Designing a Minibinder Against Ribosomal Protein S6

The target is ribosomal protein S6 from an unclassified Cryptomonas: MNVKNLSVVSYETVYLIKPDVSEEQLFKIIEHYQDMLMERGAKNIIVQNRGRRNLKYPIKKIKDSIYIQMNYDANGESVRLFEHSMKISEHVVRYLTVRCF

The starting binder is a miniprotein of 69 residues: QPSSSSDRLIAAVEELLAANGLELPEGYELVHVGEDDDDEDPEEEIKDLLELAEFLIERFRREEERESQ

Computed backbone of the complex, before any changes:
């Protein structure tokens, strides 16, 4: 495949976690995603809990969520796997990633 | 090749952002490489993604103000 898919680029993902998870479960979810990225070679991982926030528009009838912001340097394959993991998660309501190139 | 539904969702979100006078900083782009369920209402999914995109844009603006003083 081409070189840009193997290049390390800066990403930011915001993911929303259902508000009914416990604090312990929240920490485990975040740690799981950090570990997943690190195992795939991601660097400079910064996690910020942006807190429980009301949604302007309910998402799947949920009116608030816990916003987690994660900044990391990774290749595109790692991001694809990370997003897939969030898609199938029972705890993540929605996610969105931006790429800095 | 990425799913065409993901590309269409990103394009729709970007179009709505632009219509509201919002855009990501230069050098940034939305990515959404996950697969969508065909059973979901696309209009609702676009609104969900739009809310997250607006959150990111507002955060970038706050960070630019802090750095610029």

Every structure and change in binding described here is a computational prediction, not an experimental observation.

What do Val33→Ala and Glu35→Gly do to the binder's strand? This candidate scores above the starting design. Val33 lay against the target's Arg80 and Glu83, and the backbone of Glu35 hydrogen-bonded to its Lys87. The smaller replacements only graze the surface, while the binder's Val31 gains contact with the target's Tyr11 and Val98. Less bulk may let the strand settle more closely, though neither swap is tested alone. Both stay in the parent sequence, the best design so far, against which each new candidate is judged.

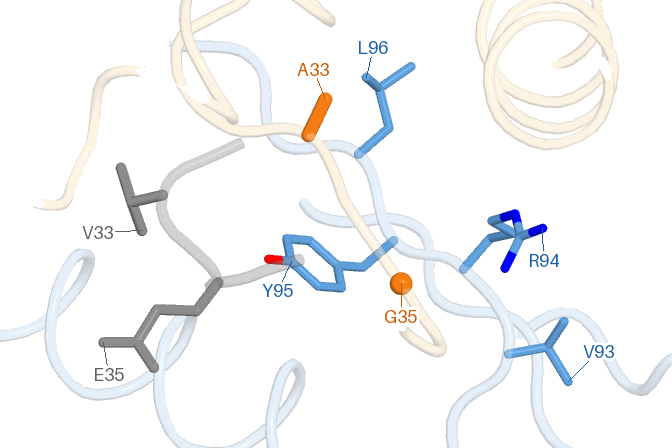
Val33→Ala and Glu35→Gly near the target's Val93 to Leu96, with the old binder laid onto the new pose, old side chains in gray, new ones in orange and target residues in blue. Only one of the repeated predictions is pictured each time, with dashes for its possible hydrogen bonds; the text goes by what most predictions agree on, which may be fewer bonds.

How about Lys47→Arg and Leu52→Ile, in the binder's second helix? The pair scores above the parent sequence, and both are carried forward. Lys47 scarcely reached the target's Ile59, whereas arginine rests on its Tyr57, a plausible partner for a flat, charged group. Isoleucine gives up the target's Tyr95 but keeps Val14, Leu16, Arg94 and Leu96, so that largely hydrophobic patch stays covered.

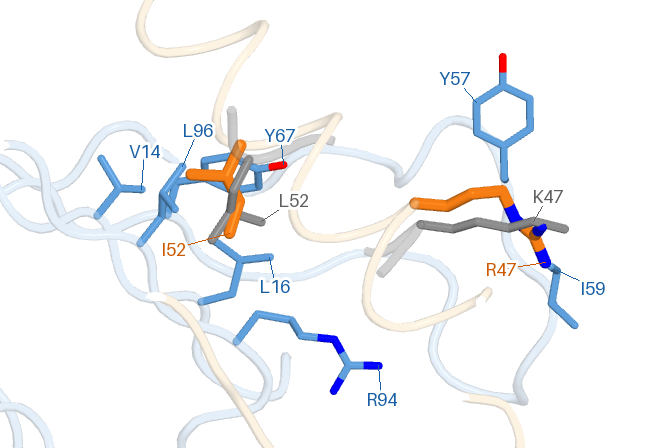
Leu52→Ile and Lys47→Arg among the target's Val14, Leu16, Tyr57 and Leu96.

What follows from Glu29→Asn in the strand and Leu56→Tyr in the helix? The result scores below the parent sequence. Neutral, shorter asparagine keeps the backbone bond to the target's Arg99 but loses the salt bridge and the packing against Arg99 and Phe101. Tyrosine retains leucine's contacts with the target's Glu12, Val14 and Leu96, hydrogen-bonds to their backbone and reaches Val98. The losses at position 29 seem the likelier cost.

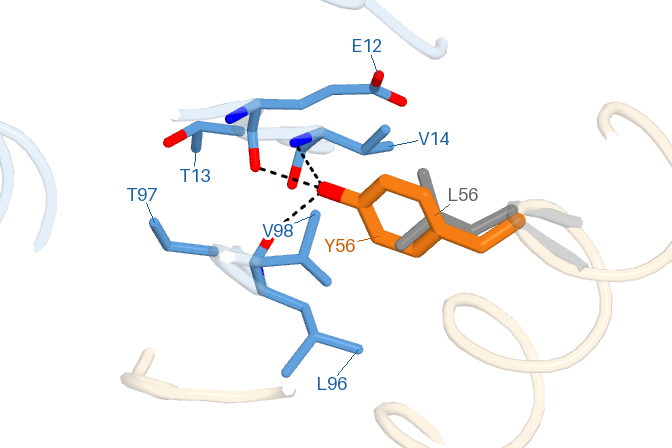
Leu56→Tyr beside the target's Glu12, Val14, Leu96 and Val98.

Where do Tyr28→Asp and Asp39→Leu leave the design? It scores far below the parent sequence. The binder's Tyr28, in the strand, lay on the target's Cys100, and its loop residue Asp39 lay on Lys60. Now the binder cannot be placed reliably, so we can only suspect that a charge suits Cys100 poorly, or that leucine makes a poor neighbor for lysine.

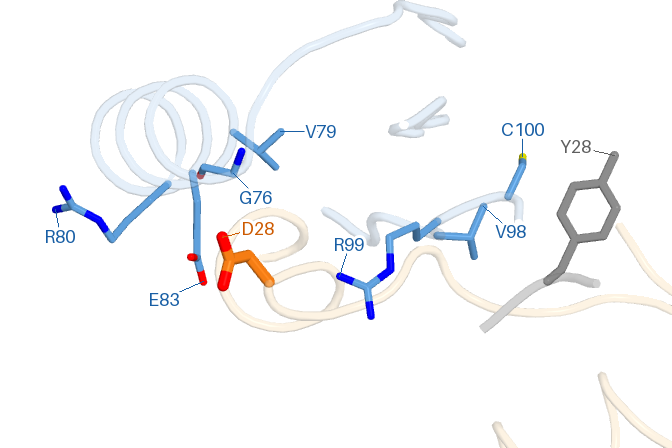
Tyr28→Asp, laid onto the earlier pose, near the target's Val98, Arg99 and Cys100.

And the binder's loop swaps Leu24→Val and Asp39→Phe? Together they score below the parent sequence. Valine loses leucine's faint touch on the target's Val98. Phenylalanine spreads from the target's Lys60 onto Ile59, Val93 and Arg94, but removes a negative charge from a basic neighborhood. More contact does not guarantee stronger predicted binding.

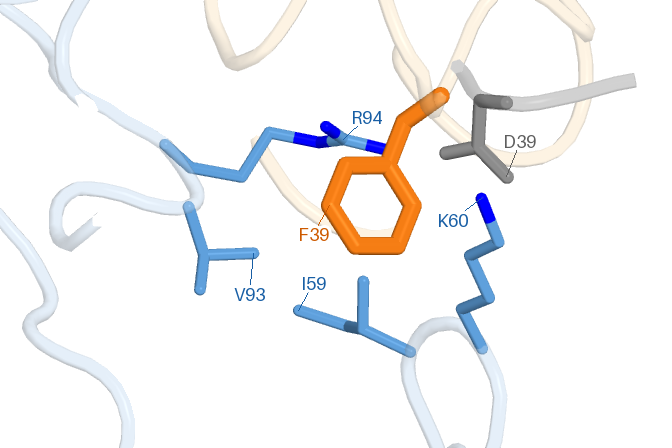
Asp39→Phe beside the target's Ile59, Lys60, Val93 and Arg94.

What happens with His32→Arg in the strand and Glu44→Asp in the helix? This candidate scores about level with the parent sequence, which is retained. Histidine hydrogen-bonded to the target's Glu83 and paired with the backbone of Thr97; arginine turns to Tyr95 instead. The binder's Gly34 and Asp36 lose backbone bonds, but its Ala33 gains a hold on the target's Arg80 and Glu83, perhaps in compensation. Position 44 makes little contact either way.

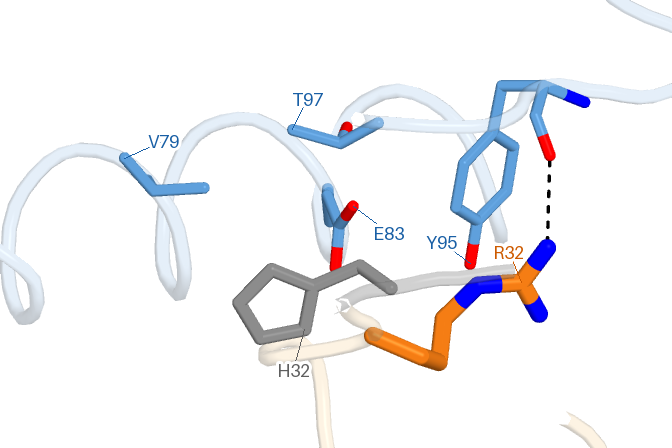
His32→Arg near the target's Glu83, Tyr95 and Thr97.

What of Gly27→Trp, just before the strand, with Glu44→Thr? The pair scores far below the parent sequence. Tryptophan keeps glycine's backbone bond to the target's Phe101, and threonine loses only light contacts with its Ile59, Lys60 and Arg94. Elsewhere, the binder's His32 and Leu49 lose packing. These contacts hardly explain so large a drop; the loop may need glycine's flexibility.

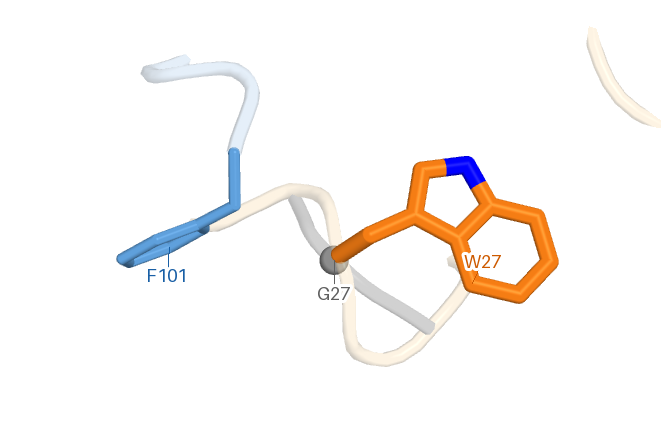
Gly27→Trp beside the target's Phe101.

How do Tyr28→Gln and Glu54→Ala compare? They score below the parent sequence. Glutamine still meets the target's Cys100 and adds Val98, but alanine, on the helix, forfeits the salt bridge to its Lys56. That lost charge pair is a plausible cause.

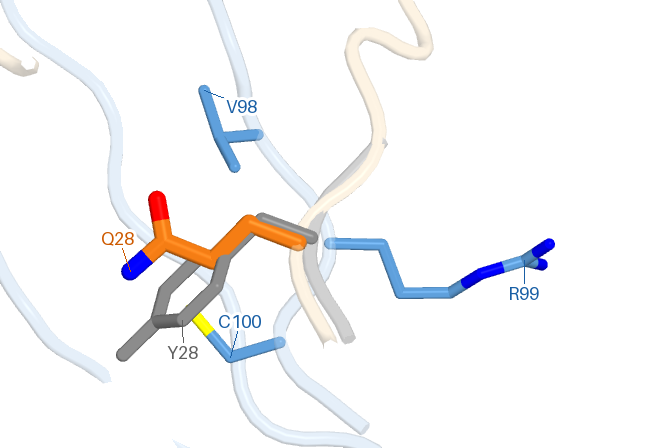
Tyr28→Gln near the target's Val98, Arg99 and Cys100.

Suppose Leu56→Tyr comes with another helix swap, Glu45→His? The candidate scores roughly even with the parent sequence and is not kept. Histidine leans on the target's Arg94 as glutamate did, and tyrosine again adds backbone hydrogen bonds and contact with Val98. Tyrosine thus looks tolerable, strengthening the suspicion that Glu29→Asn caused the earlier drop.

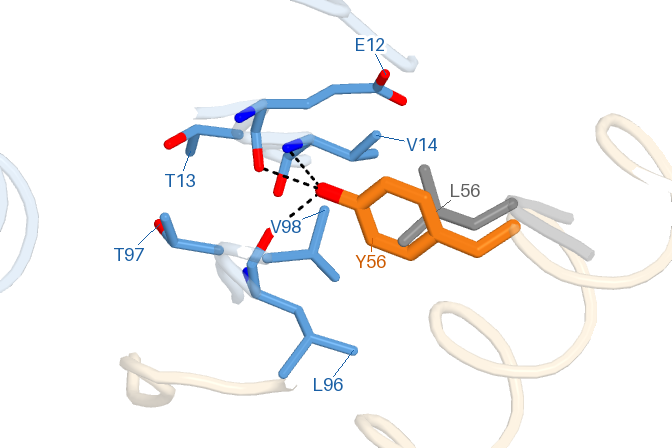
Leu56→Tyr alongside the target's Glu12, Val14, Leu96 and Val98.

What if one side chain grows and another vanishes, with Ala33→Leu and Leu56→Gly? This combination scores below the parent sequence. Leucine reaches the target's Val79 and Arg80, but the neighboring binder residue His32 loses its bond to Glu83. Glycine abandons the target's Glu12, Val14 and Leu96, probably leaving a gap and loosening the helix.

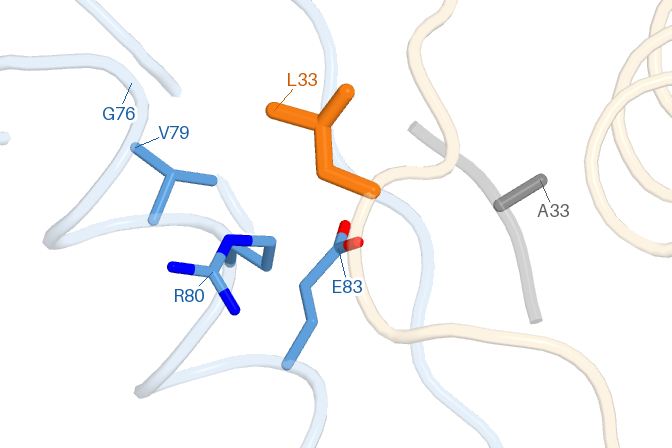
Ala33→Leu near the target's Val79, Arg80 and Glu83, with the old binder laid onto the new pose.

What comes of Leu30→Val in the strand and Glu45→Phe? The design scores far below the parent sequence. Leu30 sat against the target's Leu96, which the shorter valine only skims. Phenylalanine still contacts the target's Arg94, though without glutamate's complementary charge. Either loss could matter.

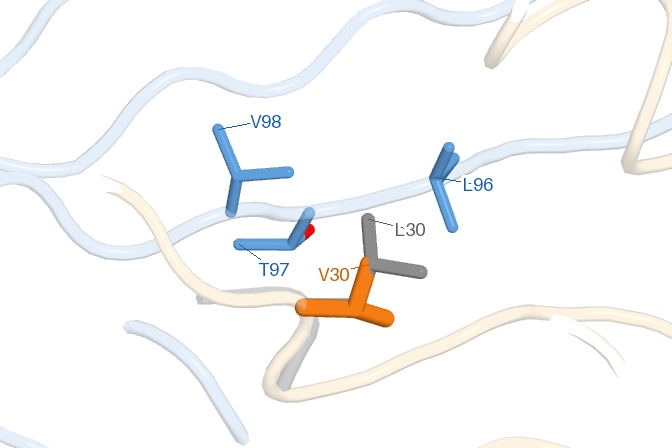
Leu30→Val beside the target's Leu96, Thr97 and Val98.

And when Leu56→Tyr is paired with Asp39→Trp? This one scores far below the parent sequence. Tyrosine makes its familiar contacts, but tryptophan loses the target's Lys60 and finds no lasting partner, while the binder's Asp36 loses its backbone bond to the target's Val93. Since tyrosine was tolerated before, suspicion falls on position 39, where every hydrophobic replacement has accompanied a drop.

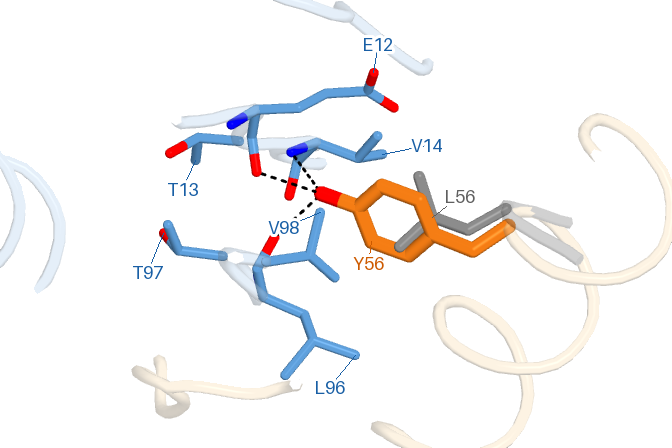
Leu56→Tyr next to the target's Glu12, Val14, Leu96 and Val98.

What about Gly27→Leu and Tyr28→Ile, side by side? They score far below the parent sequence. The original residues held the target's Phe101 and Cys100, but this candidate has no dependable placement, so there are no new contacts to read. The result again fits a need for glycine at the entrance to the strand, without proving it.

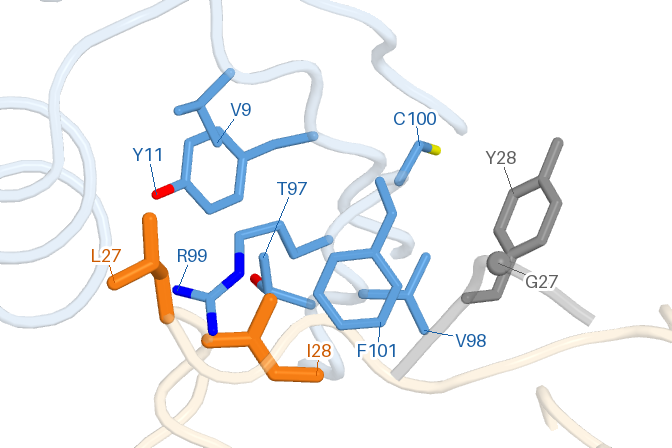
Gly27→Leu and Tyr28→Ile, laid onto the earlier pose, near the target's Val98 to Phe101.

How does the binder fare with Tyr28→His and Leu56→Gln? It scores above the parent sequence, and both swaps are adopted. Histidine keeps the target's Cys100 and adds Val98. Glutamine gives up the target's Leu96 but stays on Val14 and hydrogen-bonds to Glu12, which may suit a spot where hydrophobic and charged surfaces meet. Contact with the target's Val98 also passes from the binder's Val31 to its Phe60. The credit belongs to the pair.

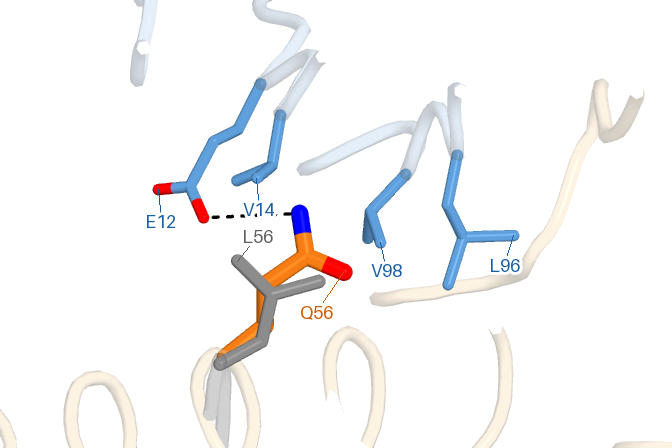
Leu56→Gln among the target's Glu12, Val14, Leu96 and Val98.

What do His32→Leu and Glu45→Met bring? The candidate scores about the same as the parent sequence, which stands. Leucine loses histidine's bonds to the target's Glu83 and Thr97, and the binder's Gly34 and Asp36 lose their backbone pairing. As with arginine here, the binder's Ala33 picks up the target's Arg80 and Glu83, possibly offsetting the loss. Methionine preserves the contact with the target's Arg94.

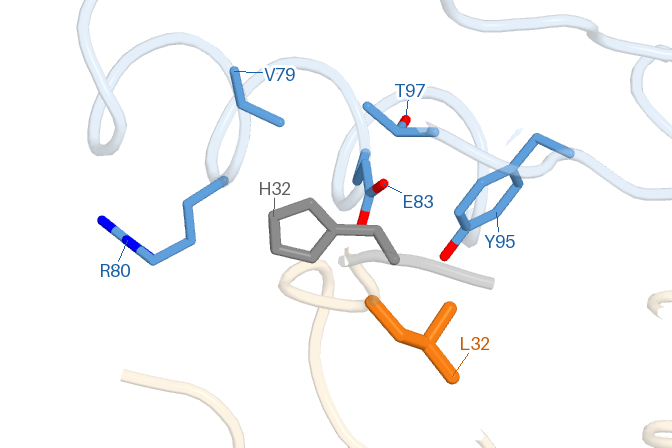
His32→Leu near the target's Arg80, Glu83, Tyr95 and Thr97.

What if Glu29→Asn is joined by Glu45→Ala? Together they score far below the parent sequence. Asparagine now loses the target's Arg99 and Phe101 entirely, and alanine hardly reaches its Arg94. The binder shifts, with its Glu23 taking over the backbone bond to the target's Arg99 and its Gly27 and His28 losing their partners. Glu29 may help keep the strand aligned.

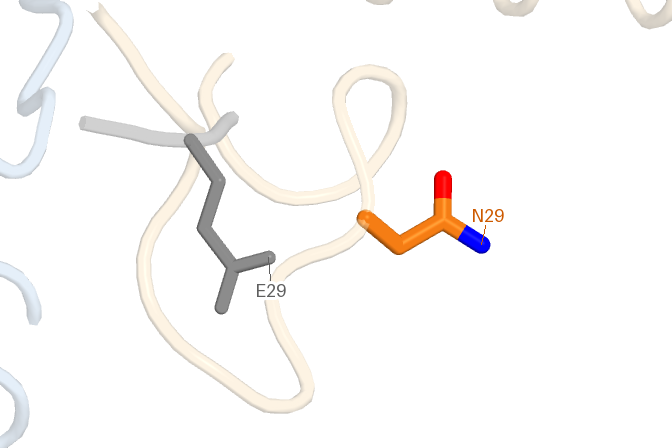
Glu29→Asn, with the old binder laid onto the new pose and no target residue close enough to draw.

How do Leu30→His and His32→Lys play out? This pair scores far below the parent sequence. Position 30 moves from the target's Leu96 to Tyr95, and position 32 leaves its Glu83 and Thr97 for Lys87. The binder slides, again detaching its Gly27 and His28. Because other swaps at position 32 were tolerated, losing hydrophobic Leu30 seems the likelier cause.

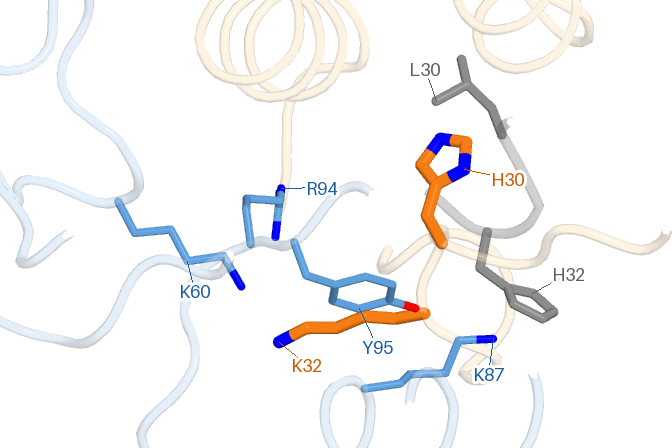
His32→Lys and Leu30→His near the target's Lys87, Arg94 and Tyr95, with the old binder laid onto the new pose.

The best design carries Tyr28→His, Val33→Ala, Glu35→Gly, Lys47→Arg, Leu52→Ile and Leu56→Gln. It scores far above the start, with a confidently predicted interface: QPSSSSDRLIAAVEELLAANGLELPEGHELVHAGGDDDDEDPEEEIRDLLEIAEFQIERFRREEERESQ

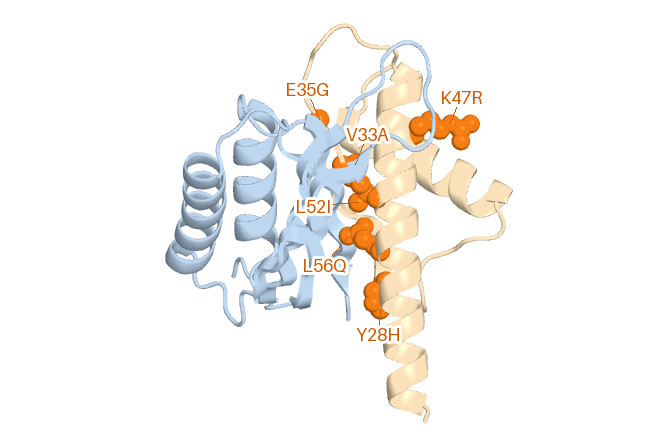
The final complex, with the target in pale blue, the binder in pale orange and side chains that differ from the start as orange spheres.

So what does this target want? The predictions favor a binder strand that pairs, backbone to backbone, along the target's Val93 to Phe101. On the binder, that means glycine at 27, a compact ring such as histidine at 28, glutamate at 29 facing the target's Arg99, leucine at 30 against its Leu96, and small residues at 33 and 35.

On the binder's helix, they favor Ile52 and Phe55 over the patch around the target's Val14, Arg47 against its Tyr57, and Gln56 and Arg59 engaging its Glu12. The binder's Asp48 and Glu54 answer the target's Arg94 and Lys56 with opposite charges. Binder positions 32 and 45 appear more forgiving, though not of every residue.

The predictions disfavor bulk at binder position 27, hydrophobic residues at 39, shortened or polar replacements for Leu30, glycine at 56, and giving up the salt bridges at 29 and 54. Because the swaps came in pairs, each of these preferences remains an inference.